The target is a PTS EIIA type-2 domain-containing protein from Devosiaceae, and the sequence used may cover only one of its domains.

Target sequence: MTIADLLTPDRVLVLEERTDKGSLLRTMATHAAKALLIDAGRLADELLTREELGSTGLGAGVAIPHAQIAEVKHPLGVLALLRNPIDFDAIDEEPVDIVFMLALPTSQAALSALSRTARVLRQEDIAVSLRQADLELNPKKAVSILSAQFSG

Starting minibinder, 83 residues: SSEREELLQEIIEAVAEEIFENFGDDPDEEVIYLAAKIFAVDFVLLFFPDADEEEKEREIRRTYEELVEIVEERRRERRRRRR

Structure prediction before any mutation:
Amino acid sequence: MTIADLLTPDRVLVLEERTDKGSLLRTMATHAAKALLIDAGRLADELLTREELGSTGLGAGVAIPHAQIAEVKHPLGVLALLRNPIDFDAIDEEPVDIVFMLALPTSQAALSALSRTARVLRQEDIAVSLRQADLELNPKKAVSILSAQFSG
Amino acid sequence: SSEREELLQEIIEAVAEEIFENFGDDPDEEVIYLAAKIFAVDFVLLFFPDADEEEKEREIRRTYEELVEIVEERRRERRRRRR
């Protein structure tokens, strides 16, 4: 399974407006909560609480905010590209423009999903492809890009 | 219990191997330490769900340090073999 299996086109977002970490995570939570049939405010609170325990900014403009959610049976993702990059307290202190939010099960599968997602999004060619794609007009392209093999 | 502690240790070692396999050759070596921090938090949330804030902080620190130690040992072994 690839991380592309975590997305549907309606959970690929291109955000034109300026935002910040808190507002962004609330927006992304509404898209995940709709698919999970849970309260969006609760999901947003879980994401923010997890982020406070340690930033999920991976560097090179990428972050993977996430939370373990009791109702989740299979990992579910929301991808956002930000036209206006934001401060995410990333390790390299660079702003983030690619955010892949994960709703994770409360099981060991969460750790595997997190590792696999981080590995793919750390690949420079994946990040470049996501930034160059016109995902607003063709959100399905994100699935193709994220299915690409890691090139080492 | 001792049996539970042994199981958790096995999971920590498996996570450390996954970090090493995925990030051990990454040119930005700091990503290894970031991955260890992220995994330590999620490991503790998963396996210490009833811990209070102070206990969670202690377990996160302990788990992080152990993950780093295992990954660094694997990196040292890889460097020796490449010589």
């Amino acid at each position: 399974m690839t991380i592309a299996d975590l997305l549907t086109p309606d959970r690929v977002l291109v955000l034109e407006e300026r935002t910040d970490k808190g507002s962004l995570l609330r927006t992304m939570a509404t898209h995940a909560a709709k698919a999970l049939l849970i309260d969006a405010g609760r999901l947003a609170d879980e994401l923010l609480t997890r982020e406070e325990l340690g930033s999920t900014g991976l560097g090179a403009g990428v972050a993977i905010p996430h939370a373990q959610i009791a109702e989740v049976k299979h990992p579910l993702g929301v991808l956002a590209l930000l036209r206006n990059p934001i401060d995410f307290d990333a390790i390299d202190e660079e702003p983030v423009d690619i955010v892949f939010m994960l709703a994770l099960p409360t099981s060991q599968a969460a750790l595997s999903a997190l590792s696999r997602t981080a590995r793919v999004l750390r690949q420079e060619d994946i990040a470049v492809s996501l930034r160059q794609a016109d995902l607003e007009l063709n959100p399905k392209k994100a699935v193709s890009i994220l299915s690409a093999q890691f090139s080492g | 219990s001792s049996e539970r502690e042994e199981l958790l240790q096995e999971i920590i070692e498996a996570v450390a191997e996954e970090i090493f396999e995925n990030f051990g050759d990454d040119p930005d070596e700091e990503v290894i330490y970031l991955a260890a921090k992220i995994f330590a938090v999620d490991f503790v949330l998963l396996f210490f769900p009833d811990a209070d804030e102070e206990e969670k902080e202690r377990e996160i620190r302990r788990t992080y340090e152990e993950l780093v130690e295992i990954v660094e040992e694997r990196r040292r072994e890889r460097r020796r073999r490449r010589r």

The site combines a helical stretch from target Gln108 to Arg122, another helix bearing Arg50 and Leu53, strand residues His66 and Gln68, and loops carrying Leu58, Ile91 and Asp92. The binder meets it mainly through helices 1 and 2. All structures and outcomes are computed rather than measured, with effects judged by comparing predicted interfaces. Each design modifies the incumbent, the best binder so far, and replaced residues always belong to the binder.

## Design 1

Ile11→Leu, in helix 1, alters a contact with target Gln108. In helix 2, Val31→Ala shortens a side chain resting on target Arg122, and Leu34→Met changes one against Leu58 and Ile91. The modelled interface is essentially unchanged, and the incumbent stays. Met34 keeps both partners while Leu11 and Ala31 only graze theirs, suggesting that those two contacts contribute little.

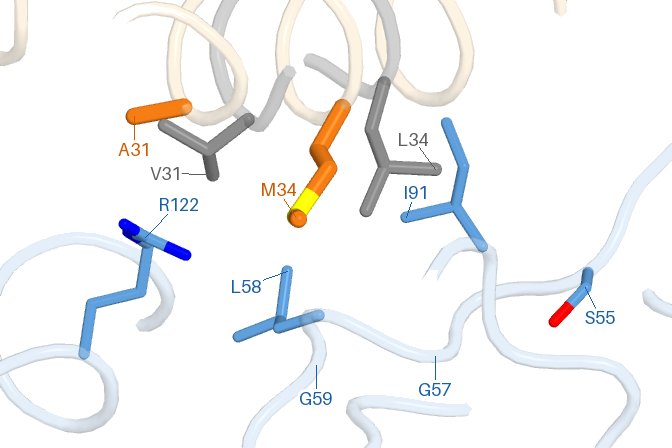
Leu34→Met and Val31→Ala near target Leu58, Ile91 and Arg122, with old side chains gray, new ones orange and target residues blue. Here and below, any dashes link polar atoms that lie close in one sampled model; the description keeps to bonds found in a majority of the models.

## Design 2

Glu18→Arg, in helix 1 and just reaching target Ser112 and Ser115, accompanies Leu34→Met and Asp42→Glu. Asp42, in helix 2, forms a salt bridge with target Arg50 and hydrogen bonds with His66 and Gln68. The result is a predicted loss. Arg18 lies against both serines, and Met34 trades target Ile91 for Arg122. Glu42 keeps the salt bridge but loses the backbone hydrogen bond to Gln68, so its extra length may fit poorly.

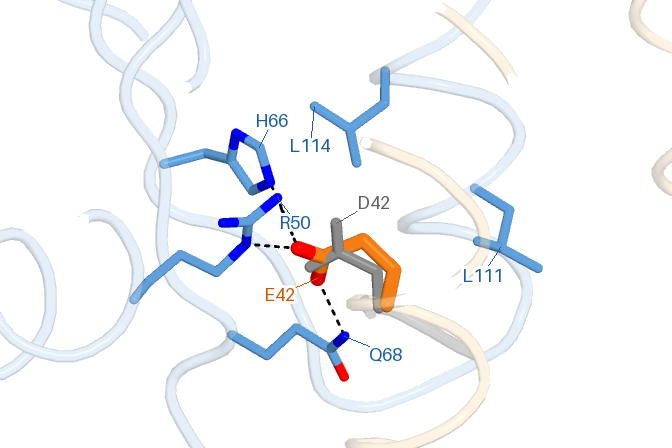
Asp42→Glu with target Arg50, His66 and Gln68.

## Design 3

Glu18→Lys reverses the charge beside target Ser115, Val31→Met lengthens the residue on Arg122, and Asp42→Ala removes the carboxylate facing Arg50, His66 and Gln68. The modelled interface deteriorates sharply. No reliable binding arrangement emerges, so new contacts cannot be read. Alanine's inability to serve that polar cluster is a plausible cause.

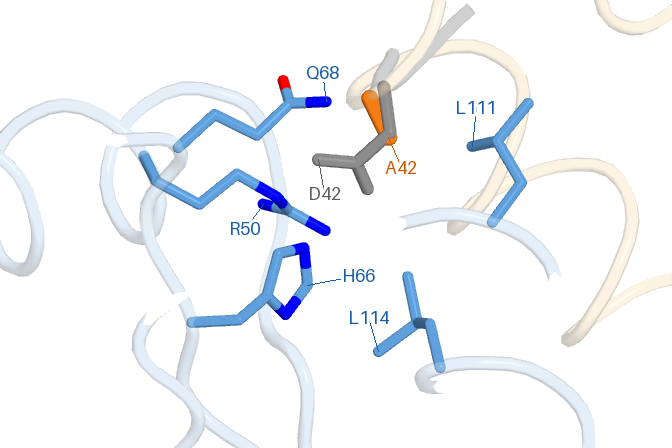
Asp42→Ala with target Arg50, His66 and Gln68.

## Design 4

Asn22→Lys replaces a helix 1 residue that hydrogen-bonds to target Ser115 and Arg119, and Phe39→Pro removes a helix 2 ring lying on Leu111 and Ser115. A large predicted loss follows. The binder shifts, Lys22 only brushes target Arg122, Gln123 and Glu124, and Pro39 makes no lasting contact. Both the lost hydrogen bonds and proline's tendency to disrupt helices could contribute.

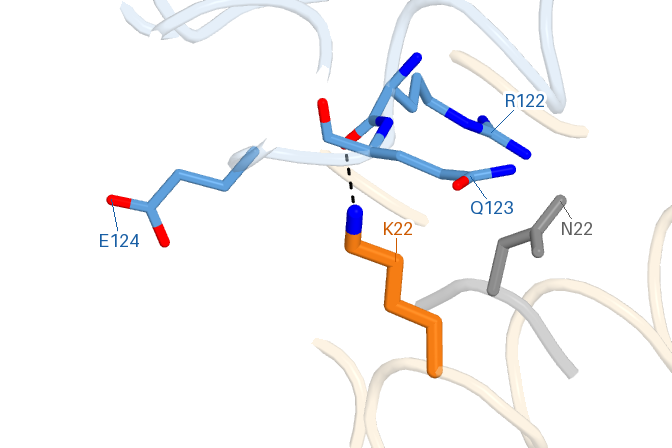
Asn22→Lys near target Arg122, Gln123 and Glu124, with the old binder overlaid on the new pose.

## Design 5

Asn22→Gln lengthens the amide facing target Ser115 and Arg119, Phe39→Gly strips the side chain from Leu111, and Phe48→His changes a loop residue with no stable target contact. The modelled interaction gets much weaker. Gln22 lies along target Ser115, Arg116 and Arg119 but no longer hydrogen-bonds to Ser115, and neither Gly39 nor His48 engages the target. Binder Asp42 also loses a hydrogen bond to target Gln68. The longer amide may be misplaced, and glycine may loosen helix 2.

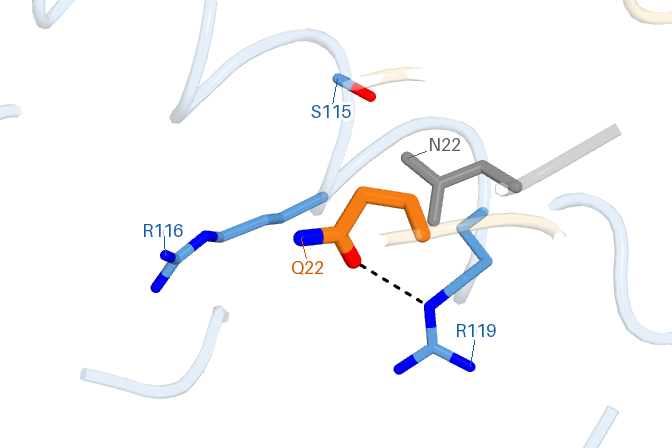
Asn22→Gln with target Ser115, Arg116 and Arg119.

## Design 6

Leu34→Phe enlarges the residue on target Leu58 and Ile91, while Leu46→Ala trims a helix 2 side chain covering Thr106, Ser107 and Gln108. The pair underperforms in silico. Phe34 adds target Gly57, whereas Ala46 keeps only Ser107 and gains a backbone hydrogen bond to Gln68. Binder Phe39 leaves target Leu111. Reduced packing in this region may outweigh anything the new ring offers.

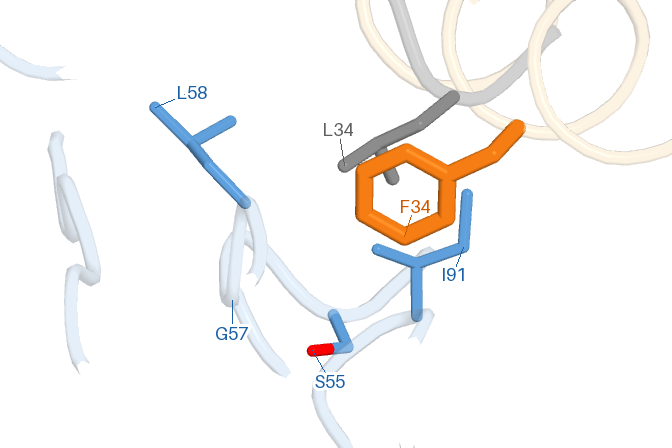
Leu34→Phe with target Gly57, Leu58 and Ile91.

## Design 7

Phe23→Ala removes a helix 1 ring from target Ala118 and Arg119, Val31→Asp puts an acid by Arg122, and Phe47→Ser takes a helix 2 ring off Gln108. The combination is expected to hurt. Ala23 and Ser47 lose hold of the target, and Asp31 forms no salt bridge. Lost aromatic packing is the likely cost.

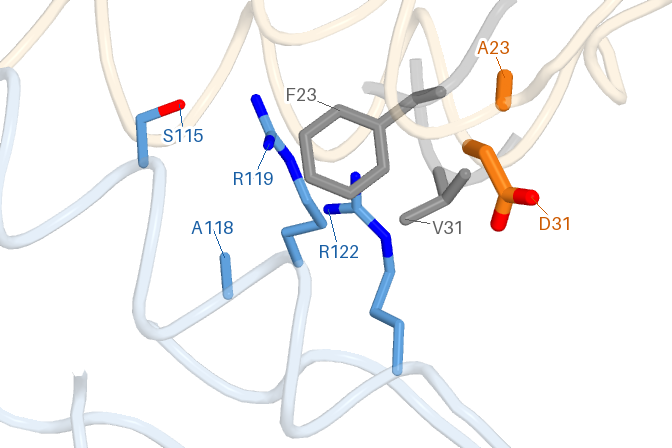
Phe23→Ala and Val31→Asp near target Ala118, Arg119 and Arg122.

## Design 8

Val15→Gln changes a helix 1 residue skimming target Leu111, Leu34→Ile reshapes the contact with Leu58 and Ile91, and Glu57→Gln neutralizes a helix 3 residue without a regular partner. The modelled interface improves, making this design the incumbent. Ile34 retains both partners, while Gln15 and Gln57 lightly touch target Ser115 and Leu53, respectively. Binder Phe23 gains target Arg122 and binder Ile38 gains Thr56. Slightly different seating may explain the gain, but no single replacement can be credited.

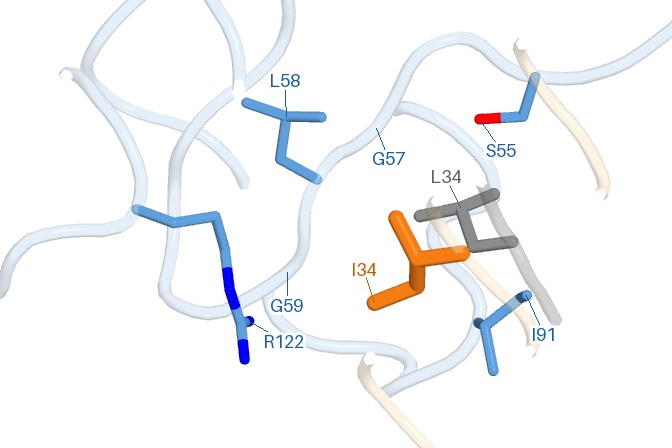
Leu34→Ile with target Leu58 and Ile91.

## Design 9

Glu21→Met alters a helix 1 residue with no consistent contact, Glu30→Ile removes a helix 2 charge near the like-charged target Asp92, and Asp42→Glu extends the acid at Arg50, His66 and Gln68. The modelled interaction gets weaker. Met21 and Ile30 scarcely reach target Arg119 and Ile91. Glu42 preserves every aspartate contact, so its own contacts do not explain the loss. A longer side chain may displace its surroundings, since binder Asn22 loses a hydrogen bond to target Ser115 and binder Ile38 leaves Thr56.

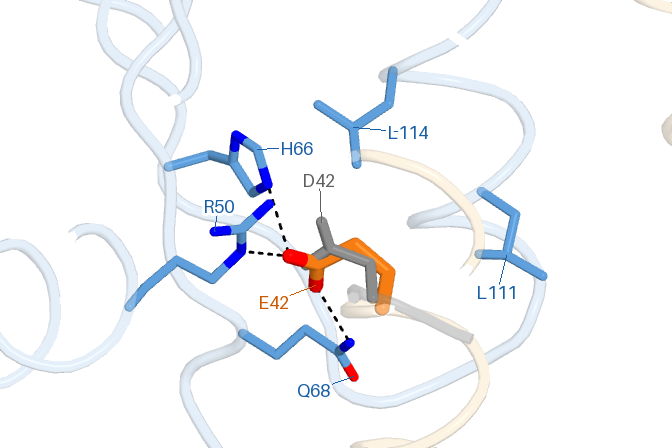
Asp42→Glu beside target Arg50, His66, Gln68 and Leu114.

## Design 10

Glu30→Asn removes the charge near target Asp92, and Asp42→Leu places a similarly sized hydrophobe at the Arg50, His66 and Gln68 cluster. This design underperforms by a wide margin in silico. Asn30 has no persistent partner. Leu42 rests on target Gln68, Ala110, Leu111 and Leu114, but the salt bridge and hydrogen bonds vanish. Nonpolar packing appears unable to substitute for them.

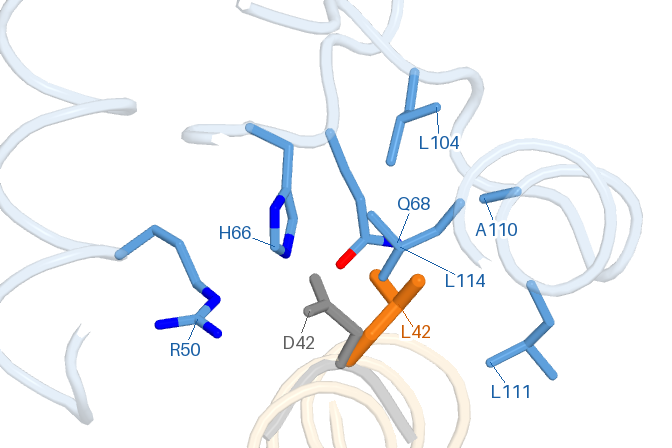
Asp42→Leu among target Arg50, His66, Gln68, Leu111 and Leu114.

## Design 11

In helix 2, Tyr33→Leu replaces a ring that hardly reaches target Ile91, and Ile34→Ala shrinks the residue on Leu58 and Ile91. The result is a predicted gain, and both replacements enter the incumbent. Leu33 takes over target Ile91, Ala34 stays on Leu58, and binder Ile38 now reaches Leu58 too. The smaller residue at 34 may let its neighbors settle onto this hydrophobic patch, although the two effects are not separated.

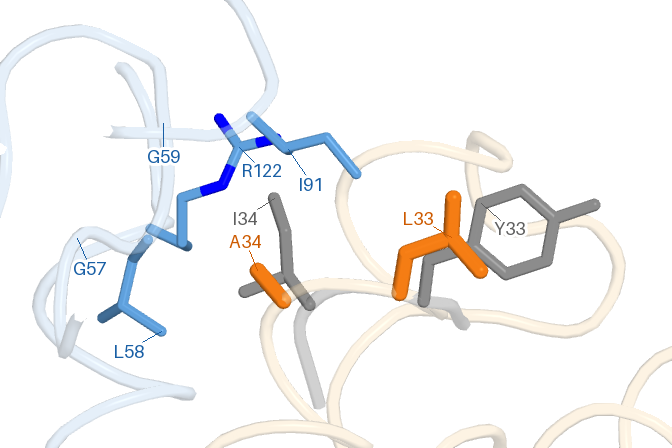
Ile34→Ala and Tyr33→Leu with target Leu58 and Ile91.

## Design 12

Ile11→Asn makes a marginal contact with target Gln108 polar, and Leu46→Val shortens the side chain spanning Thr106, Ser107, Gln108 and Leu111. The modelled interface deteriorates markedly. Asn11 remains marginal and Val46 loses target Thr106. Binder Asp42 packs less against target Arg50, and binder Phe39 moves off Leu111. Valine's branching near the backbone may suit this helical position poorly, or Asn11 may disturb the binder's own packing.

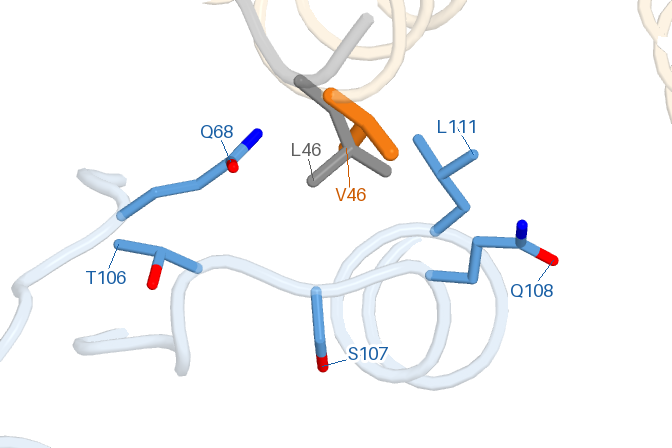
Leu46→Val with target Thr106, Ser107, Gln108 and Leu111.

## Design 13

Ala35→Met enlarges a helix 2 residue lacking a stable contact, Asp42→Asn neutralizes the partner of target Arg50, His66 and Gln68, and Leu46→Glu puts a charge against Thr106 to Gln108. There is no clear predicted change, so the incumbent stands. Met35 reaches target Ser115 and Ala118, Asn42 hydrogen-bonds to Arg50 and His66, and Glu46 disengages. A short polar residue at 42 may suffice without a salt bridge, or the new methionine packing may offset the losses.

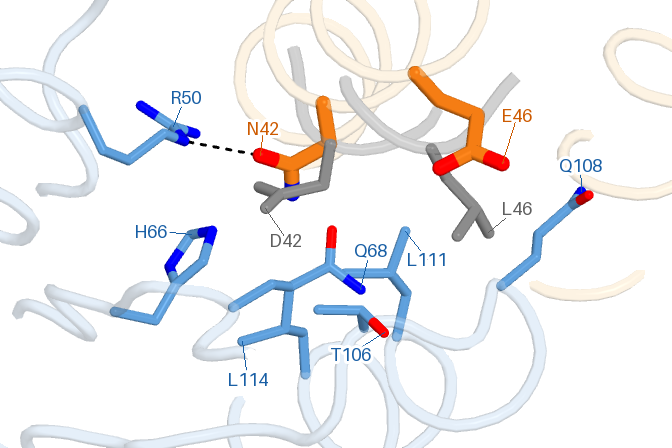
Asp42→Asn and Leu46→Glu near target Arg50, His66, Gln68 and Gln108.

## Design 14

Asn22→Tyr replaces the hydrogen-bonding partner of target Ser115. Ile38→Gln makes a helix 2 residue on target Thr56, Leu58 and Ile64 polar, and Leu46→Thr shortens the one on Thr106 to Gln108 and Leu111. Together they are expected to hurt badly. Tyr22 moves to target Arg122, and binder Phe23 leaves Ala118 and Arg119. Gln38 makes only glancing contacts, while Thr46 hydrogen-bonds to target Gln68 but gives up Thr106 and Gln108. The new polar contacts probably cannot repay the lost packing.

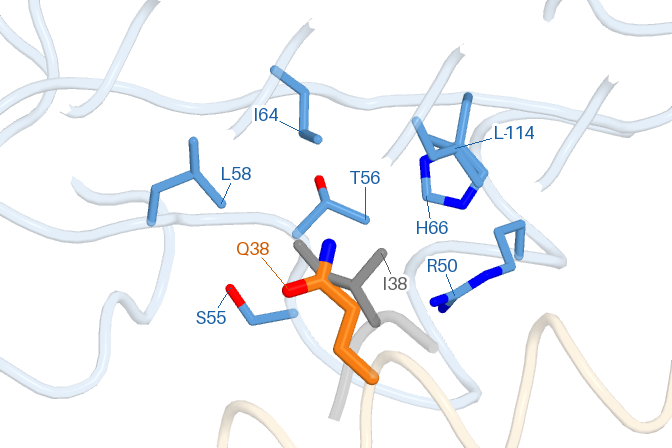
Ile38→Gln with target Thr56, Leu58 and Ile64.

## Design 15

Phe39→Val and Phe47→Leu replace the rings on target Leu111 and Gln108 with smaller hydrophobes. The modelled interaction holds about level, and neither is adopted. Val39 touches the target only faintly and Leu47 has no lasting contact, but binder Ile11 and Gln15 now pack against target Gln108 and Leu111, respectively. Both rings seem dispensable, perhaps because helix 1 compensates.

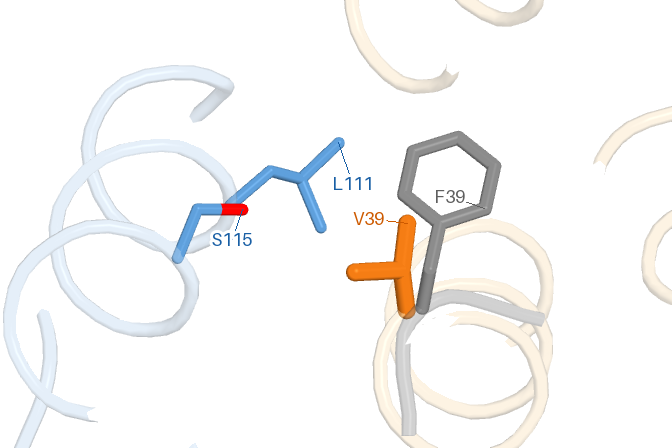
Phe39→Val with target Leu111 and Ser115.

## Design 16

Asn22→Gln extends the amide bonded to the side chain and backbone of target Ser115, and Phe39→Met replaces the ring on Leu111. The predicted loss is large. Gln22 hydrogen-bonds to target Arg119 instead of Ser115, and Met39 only skims Ser115. Because valine was tolerated at 39, the replacement at 22 is the likelier cause, though it is never tested alone.

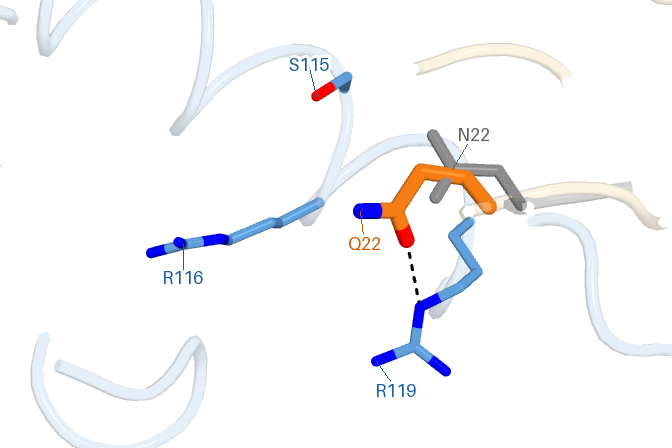
Asn22→Gln beside target Ser115, Arg116 and Arg119.

## Final design and target preferences

Design 11 is the best overall, with a confidently modelled interface and a large predicted gain over the start. It carries Val15→Gln, Tyr33→Leu, Leu34→Ala (by way of Ile) and Glu57→Gln.

Final sequence: SSEREELLQEIIEAQAEEIFENFGDDPDEEVILAAAKIFAVDFVLLFFPDADEEEKQREIRRTYEELVEIVEERRRERRRRRR

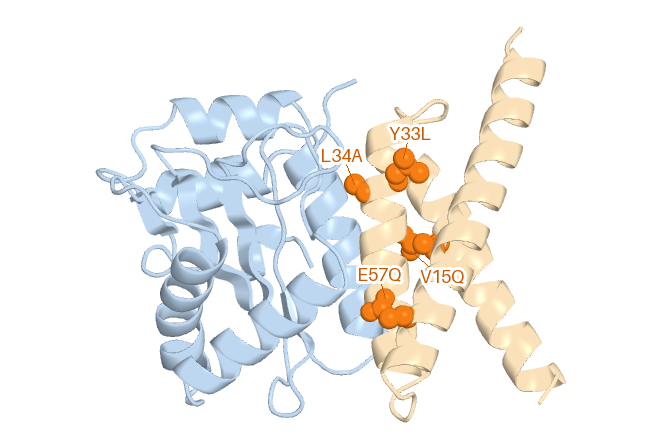
The final complex, with the target pale blue, the binder pale orange and side chains that differ from the start as orange spheres.

The predictions favor two short polar anchors on the binder: Asn22 at target Ser115, and Asp42 at target Arg50, His66 and Gln68. Every design replacing Asn22 with something larger fares much worse. At 42, asparagine is tolerated in one combination, while glutamate accompanies losses and alanine or leucine large ones.

Around these anchors, the predictions favor hydrophobic packing: binder Leu33, a small Ala34 and Ile38 over the target patch formed by Leu58, Ile64 and Ile91, and binder Phe23 against target Ala118, Arg119 and Arg122. Binder Val41 and Leu45 cover target Leu53 but are untested. Leucine is the safest choice at binder position 46, where shorter residues accompany losses, although one design tolerates glutamate. Positions 39 and 47 accept valine and leucine together. Since every design combines replacements, these preferences are inferences. They argue chiefly against lengthening either anchor, making position 42 nonpolar, making position 38 polar, and putting proline or glycine at position 39 in helix 2.